# Shaping a minibinder for a putative acetyltransferase

A protein surface that mixes oily side chains, charges and exposed backbone poses an awkward chemical problem. A binder has to cover the nonpolar parts without stranding polar groups that were content in water. Our target, a putative acetyltransferase, offers such a surface, and our binder is a helical miniprotein of 91 residues.

Target sequence: MLATMVTLRRYVPADCDATVEIFLRAIREVASKDYTPAQIEAWAQVADRQAWAERRSNRPTWVAEAADLPIGFADLGSDGHLDMMFVYPGHQGIGAATALLRTIEEEARALGLSRIFTEASLTARPFFERRGFVVLTRQSVEKRGQALANFRMGKLLP

Starting binder: MSLEERVRAFLEDFKKELREIIANNDDPEEIERQMKKAIRRYYREAKKRFPEVETKDLKTLLNIVYGQYGGKVQPGKPFEPPLREGDDDDQ

This is the structural model for those sequences.
């Protein structure tokens, strides 16, 4: 029963504030287990809401809902780049991230892409490994004076 | 009505009550107190109305709704789910 309570739909501009909240809360409340407070503070910022909204609108973006409320989102670039995938904290057991990834993979196949790739946080890496992604490179990104480790990961689509 | 439709309607009633609490109060601490009281009452009612739904799932859905409205009242505060696993000593 609960698995049918998560639904997917395309992002619309009215979702902008929800996606910001999901992003900030996922980092502050989940990723905080794997990063220092200074790293979290440097990462969990949206400096320009208008630019955020434009980036969500300029790429295929899906929203996951539960209880008719946005609880997650993910995107896919035409080159197979999964740039964003975030799920609202505290409810990881309802399959929102899995549903988003399945939708992303279906879209990638429909576009004829041979692979999907992403830059997975320390927090997200195990999720992607369980779904058939492999680590290509460990890297460090600078955000507001903090160095944050992440992993470039990819999955071939047959 | 299907089970899913009945649960959705029940959650819409809960959302309406939370909106009314927020609309009728200016004090974030009072809003939080009333919202916590409401979610506990709705959980007790949900257990009675939907015995075929696991209590874990009822708690999850109600906490999702609560969290969305609570984030609007106290932005940036880490979310603490008011309905916790294993704490089922309600009156």
């Amino acid at each position: 029963m609960l698995a049918t309570m998560v639904t997917l739909r395309r992002y619309v501009p009215a979702d902008c504030d929800a996606t910001v909240e999901i992003f900030l809360r996922a980092i502050r409340e989940v990723a905080s287990k794997d990063y220092t407070p200074a790293q979290i503070e440097a990462w969990a910022q949206v400096a320009d809401r208008q630019a955020w909204a434009e980036r969500r609108s300029n790429r295929p973006t899906w929203v996951a809902e539960a209880a008719d409320l946005p609880i997650g989102f993910a995107d896919l670039g035409s080159d197979g780049h999964l740039d964003m995938m975030f799920v609202y904290p505290g409810h990881q057991g309802i399959g929102a991230a899995t549903a988003l990834l399945r939708t992303i993979e279906e879209e990638a196949r429909a576009l004829g892409l041979s692979r999907i790739f992403t830059e997975a946080s320390l927090t997200a890496r195990p999720f992607f490994e369980r779904r058939g992604f492999v680590v290509l490179t460990r890297q460090s990104v600078e955000k507001r004076g903090q160095a944050l480790a992440n992993f470039r990961m990819g999955k071939l689509l047959p | 009505m299907s089970l899913e439709e009945r649960v959705r309607a029940f959650l819409e009633d809960f959302k309406k009550e939370l909106r009314e609490i927020i609309a009728n109060n200016d004090d974030p601490e009072e809003i939080e107190r009333q919202m916590k009281k409401a979610i506990r009452r709705y959980y007790r009612e949900a257990k009675k109305r939907f015995p075929e739904v696991e209590t874990k799932d009822l708690k999850t859905l109600l906490n999702i709704v609560y969290g969305q409205y609570g984030g609007k009242v106290q932005p940036g505060k880490p979310f603490e789910p008011p309905l916790r696993e294993g704490d089922d000593d309600d009156q």

Every structure and outcome here is computed rather than measured, with each effect drawn from a comparison of predicted complexes. A script chooses the replacements, always in the binder, and each design is built on the running best and compared with it. At the outset, the binder has no reliably predicted position on the target.

## Design 1: E12N, K15W and F79N

Following E12N, K15W and F79N, predicted binding to the target is reduced. The first helix loses an acid and trades a lysine for a bulky aromatic, while a loop gives up its phenylalanine. Neither version docks convincingly, so contacts cannot explain the decline, and we keep the starting sequence.

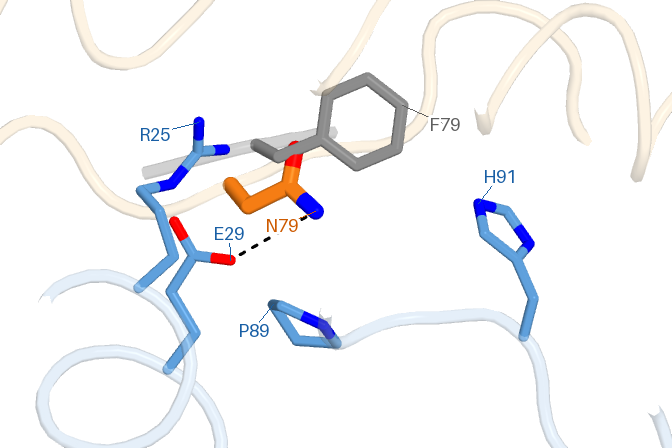
F79N near target R25, E29, P89 and H91, with the old side chain in gray, the new one in orange and target residues in blue. These views use one predicted model apiece and draw its polar contacts as dashes; the discussion ignores those that don't recur across predictions.

## Design 2: L61E

Where L61E is made, this binder's predicted affinity slips. A leucine in the third helix becomes an acid, which is costly to bury. That may matter, but with no trustworthy placement before or after, it is only a guess. L61 stays.

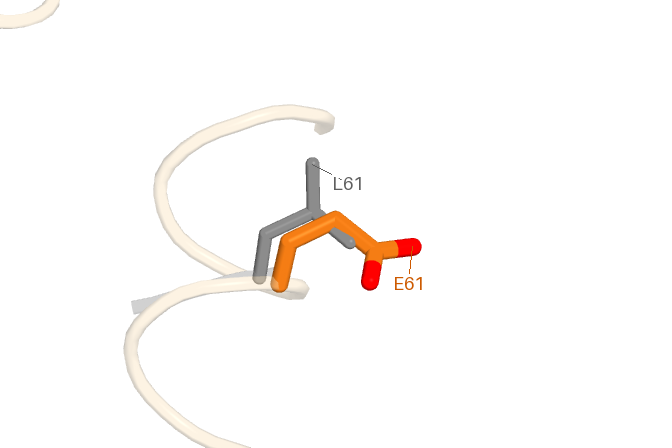
L61E with the old binder overlaid on the new pose and no target residue close enough to draw.

## Design 3: R8I, L11E and F79Y

The modelled affinity of the R8I, L11E and F79Y variant, set against the running best, comes out behind. In the first helix, one position loses a charge and another gains one, while the loop's ring acquires a hydroxyl. The complex remains too uncertain to interpret, and all three are dropped.

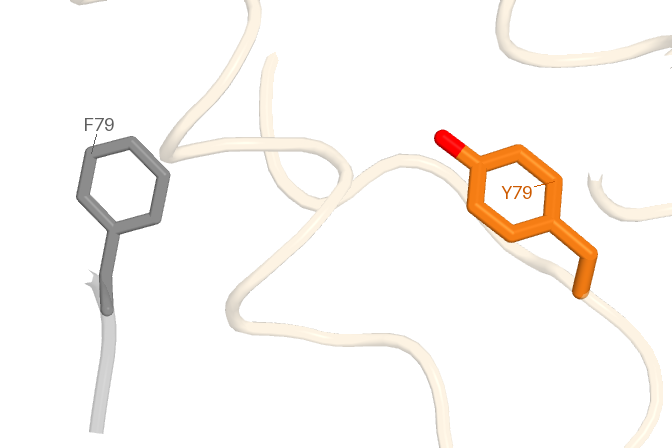
F79Y with the old binder overlaid on the new pose and no target residue within drawing range.

## Design 4: P78F

P78F is worth a look, because it impairs predicted binding to the target. Proline restrains a loop's backbone, and phenylalanine removes that restraint while adding bulk. Either change could matter, but there is still no dependable interface to inspect. The starting sequence remains the running best.

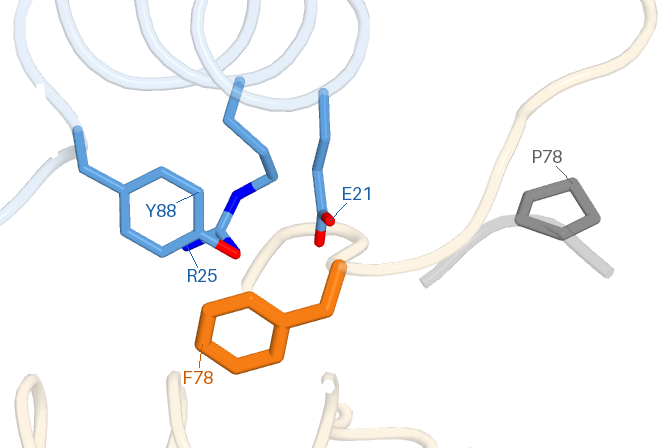
P78F near target E21, R25 and Y88, with the old binder overlaid on the new pose.

## Design 5: E4D, D26E and E54P

Following E4D, D26E and E54P, computed binding is enhanced, and the binder now settles into a credible position. Its D4, in the first helix, grazes target L2 and A3. Its P54, in the loop before the third helix, brushes target M1, while E26, in another loop, makes no lasting contact.

Such light touches hardly explain the gain. Proline might steady the loop beside the target's N-terminus, but the three replacements cannot be separated. Together they form the new running best.

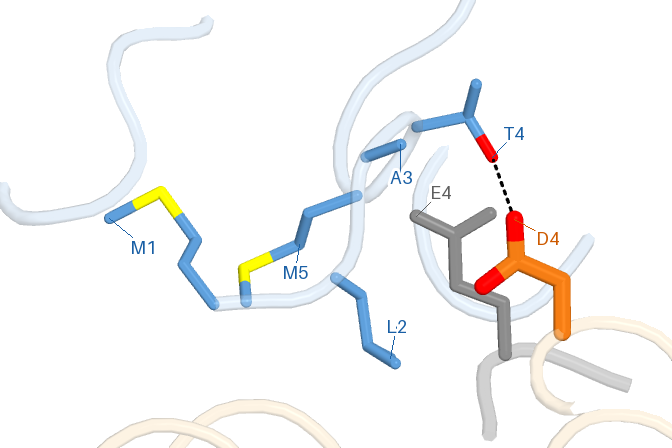
E4D beside the target's N-terminal residues, M1 through M5.

## Design 6: D57Y and L61K

Where D57Y and L61K are made, predicted affinity falls sharply, and the docking becomes uncertain again. In the running best, these third-helix residues both lie against target M5, and L61 also meets target A67.

Lysine brings a charge to that nonpolar patch, and tyrosine may crowd it. A dislike of charge at position 61 would also fit design 2, though here either replacement could be responsible. Neither is kept.

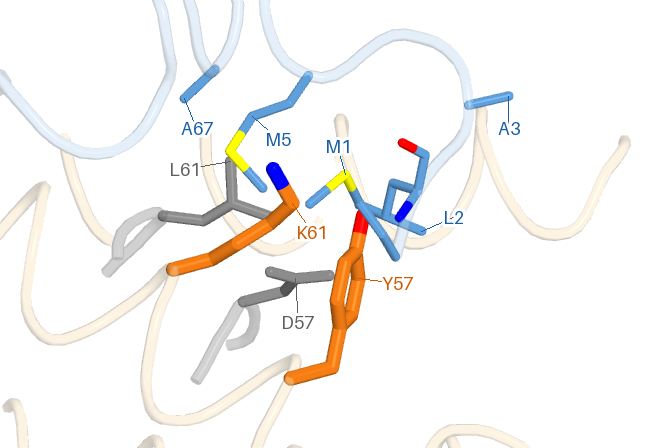
D57Y and L61K near target M1, L2, A3, M5 and A67, with the variant overlaid on the earlier pose.

## Design 7: D4N, R8A and V53R

The predicted affinity of the D4N, R8A and V53R variant comes out far behind the running best, with no reliable placement left. Before the change, binder R8 in the first helix forms a salt bridge with target D68, loop residue V53 rests on target L2, and D4 skims target L2 and A3.

Alanine cannot make that bridge, and arginine is a poor match for a leucine. Both are plausible costs, and neutralizing D4 may contribute too. We discard the set.

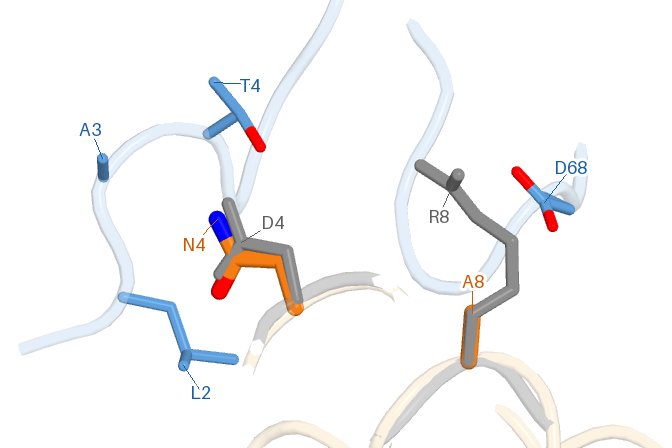
D4N and R8A near target L2, A3, T4 and D68, with the variant overlaid on the earlier pose.

## Design 8: R8I, P54L and K72Y

The combination of R8I, P54L and K72Y is worth a look, because it severely impairs modelled binding. The binder loses its defined position. Isoleucine cannot pair with target D68 as R8 does, whereas P54 and third-helix K72 have only glancing contacts to lose, with target M1 and E21 respectively.

The salt bridge is the obvious suspect, but removing proline could also loosen its loop. Design 5 remains the running best.

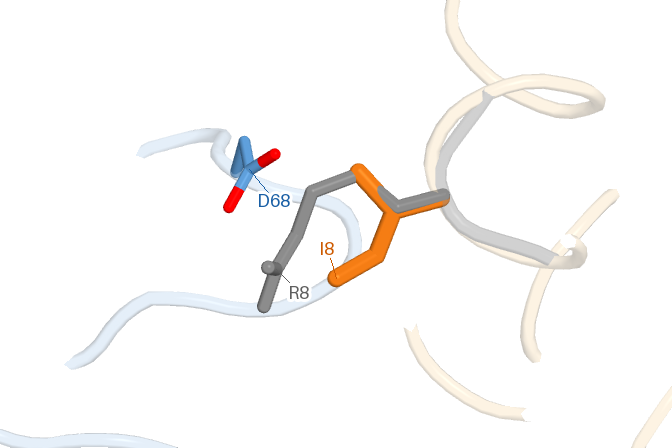
R8I beside target D68, with the variant overlaid on the earlier pose.

## Design 9: K15E

Following K15E, predicted binding is greatly reduced, and the complex loses its definition. From the first helix, binder K15 hydrogen-bonds to the backbone of target A67 and lies along target L69.

Lysine suits this double job, with a hydrocarbon stem for packing and an amino tip that can donate to a carbonyl. Glutamate cannot donate that bond and would bring negative charge near target D68, which probably explains the loss. This replacement comes alone, so the case for keeping K15 is direct.

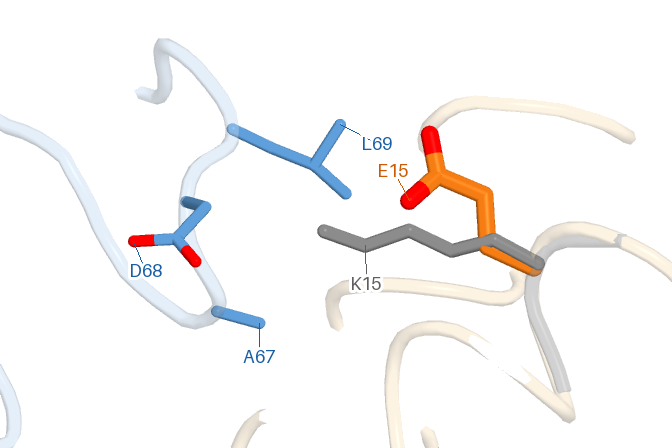
K15E near target A67, D68 and L69, with the variant overlaid on the earlier pose.

## Design 10: D4E, P54D and D90E

Where D4E, P54D and D90E are made, computed affinity slips, and the placement turns doubtful. Binder D4 and P54 had lightly touched the target's N-terminus, while D90, in the binder's tail, had no consistent partner.

This largely undoes design 5, restoring E4 and returning an acid to position 54. It hints that D4, P54 or both matter more than their light contacts suggest, so the running best stands.

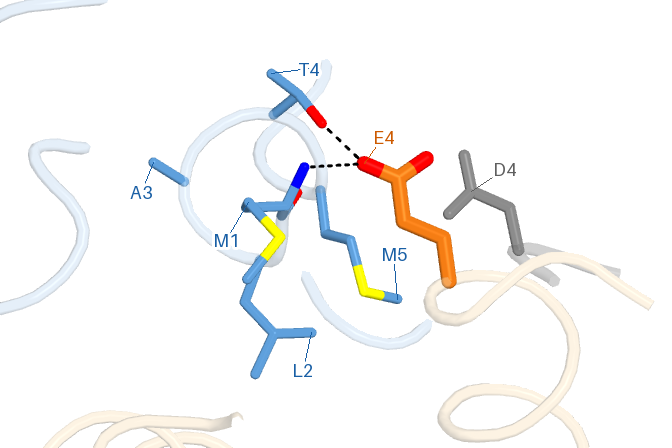
D4E beside target M1, L2, A3, T4 and M5.

## Design 11: I64V and Q68H

The predicted affinity of the I64V and Q68H variant, set against the running best, comes out far ahead. Both positions are in the third helix. Binder V64 keeps isoleucine's contacts with target A66 and H91. Binder H68 still leans on target L69, but gives up glutamine's contact and hydrogen bond with target Y88, along with its bond to the backbone of target P70. Elsewhere, binder L3 now meets target M1.

Losing hydrogen bonds is no obvious route to improvement, and the contacts do not fully explain it. Perhaps the pair lets the helix seat more comfortably. Both replacements are carried forward.

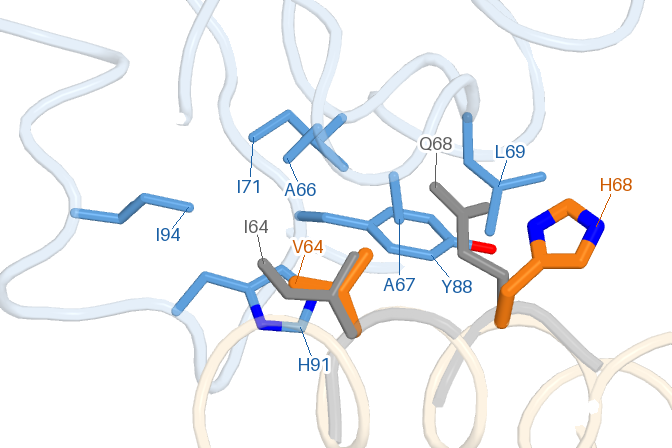
I64V and Q68H among target A66, A67, L69, I71, Y88, H91 and I94.

## Design 12: T60I

T60I is worth a look, because it improves predicted binding to the target. This third-helix position sits against target M5 and I94 both before and after. Isoleucine keeps threonine's branched shape but offers more hydrocarbon and no hydroxyl, which likely suits those oily neighbors better.

Farther away, the backbone of binder P75 and K77 gains hydrogen bonds with target R25. This design becomes the running best.

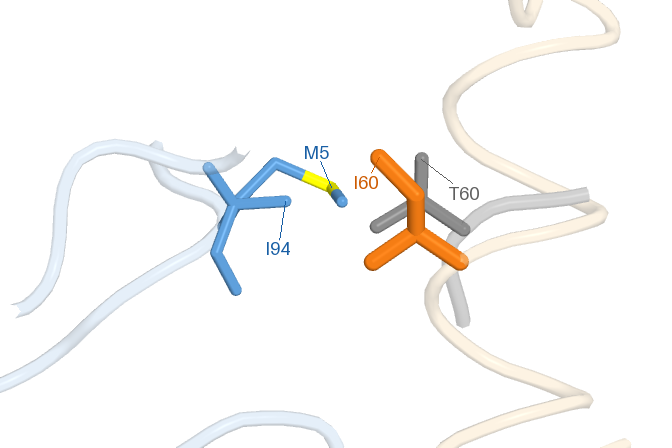
T60I beside target M5 and I94.

## Design 13: G76K

Following G76K, modelled binding is strongly reduced. Neither glycine nor lysine holds a steady target contact at this loop position, yet the binder shifts. Backbone hydrogen bonds vanish between binder P75 and K77 and target R25, and between binder F79 and target E29.

Glycine can adopt backbone angles that other residues resist, so it may give the loop the turn those bonds require. G76 stays.

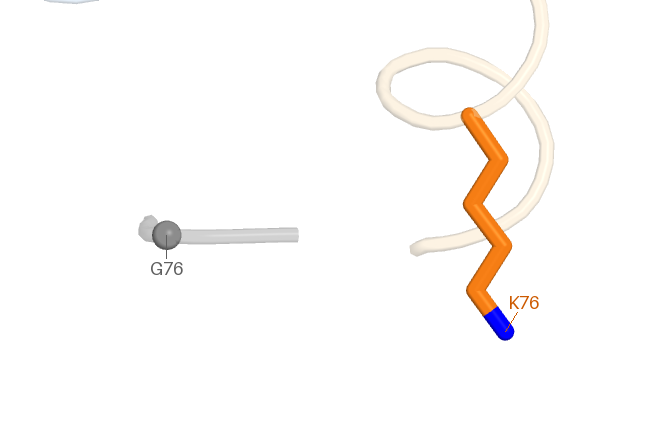
G76K with the old binder overlaid on the new pose and no target residue close enough to draw.

## Design 14: F79Q

Where F79Q is made, predicted affinity drops steeply, and the binder docks differently. Its F79 nestles against target Y88, G90 and H91, with its backbone bonded to target E29. Glutamine merely grazes target Q92.

The nonpolar ring seems to anchor the loop. The asparagine and tyrosine tried earlier are also more polar, though they came with other replacements and uncertain structures. We retain F79.

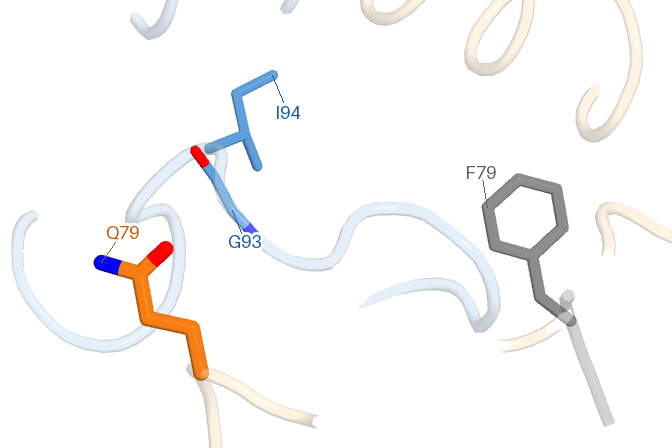
F79Q near target G93 and I94, with the old binder overlaid on the new pose.

## Design 15: R49E and G76K

The computed affinity of the R49E and G76K variant comes out far behind the running best, and the binder adopts another orientation. Neither position 49, in the second helix, nor position 76 engages the target steadily before or after.

G76K was damaging by itself and could account for this result. Reversing the charge at 49 does not rescue it, and both are rejected.

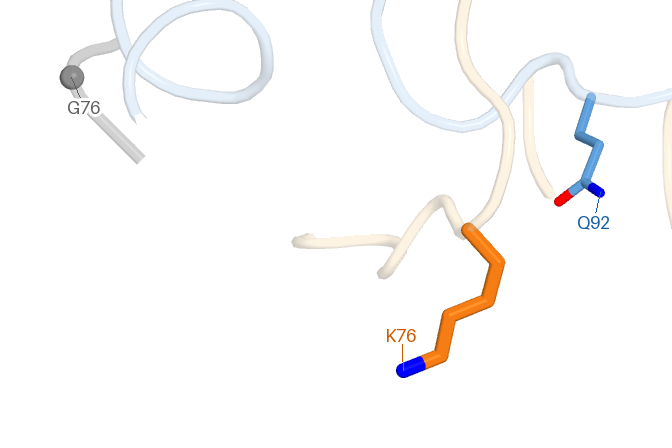
G76K near target Q92, with the old binder overlaid on the new pose.

## Design 16: L3I, R8G and V64H

The set L3I, R8G and V64H is worth a look, because it badly impairs predicted binding. No dependable docking survives. In the running best, binder L3 touches target M1, R8 pairs with target D68, and V64 fits among target A66, L69, I71 and H91.

Glycine removes the salt bridge and can weaken a helix, while histidine puts a larger, polar ring into a mostly nonpolar spot. The individual costs, including that of L3I, are unresolved, and none of the three is kept.

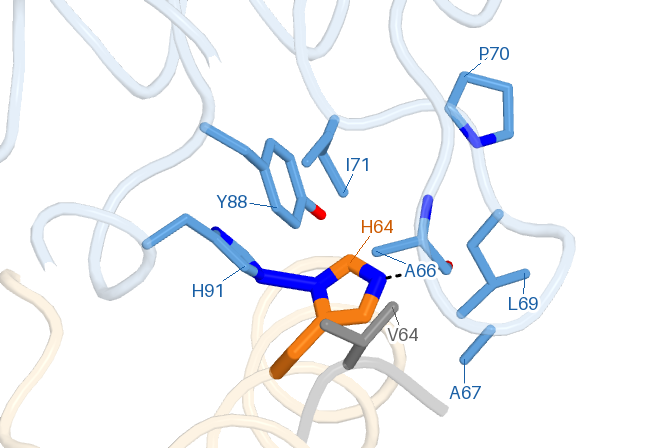
V64H among target A66, A67, L69, P70, I71, Y88 and H91.

## What this target wants

The best overall is design 12, which carries E4D, D26E, E54P, T60I, I64V and Q68H. Its interface is modelled with confidence, and its predicted binding is far better than that of the starting binder.

Final binder: MSLDERVRAFLEDFKKELREIIANNEDPEEIERQMKKAIRRYYREAKKRFPEVPTKDLKILLNVVYGHYGGKVQPGKPFEPPLREGDDDDQ

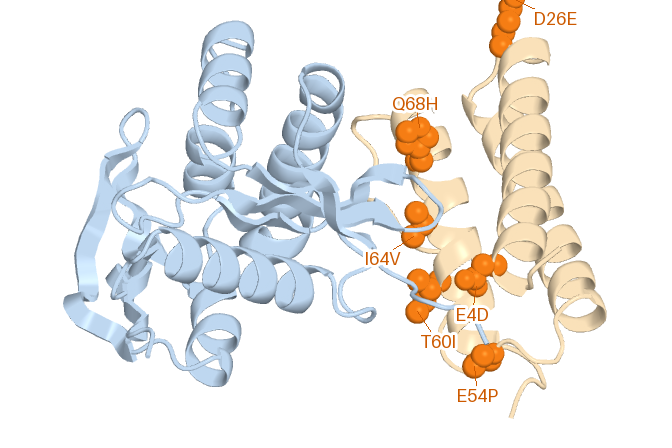
The whole final complex, with the target in pale blue, the binder in pale orange and side chains that differ from the start as orange spheres.

The predictions favor a nonpolar face on the binder's third helix: I60 against target M5 and I94, L61 against target M5 and A67, and a compact V64 by target A66, L69, I71 and H91. Binder V65 and H68 cover target L69, though H68 is supported only together with V64.

On the first helix, they favor long, positive side chains, with K15 reaching the backbone of target A67 and R8 pairing with target D68. The evidence for R8 is less direct, since it never changes alone. Binder L3, D4, V7, V53 and P54 meet the target's N-terminus, where D4 ends up hydrogen-bonded to the backbone of A3.

In the loop after the third helix, the predictions favor glycine at 76 and phenylalanine at 79, leaving the backbone placed to bond with target R25 and E29. They argue against an acid at binder position 15, a charge at 61, a polar side chain at 79, and replacing G76 just because it has no target contact of its own.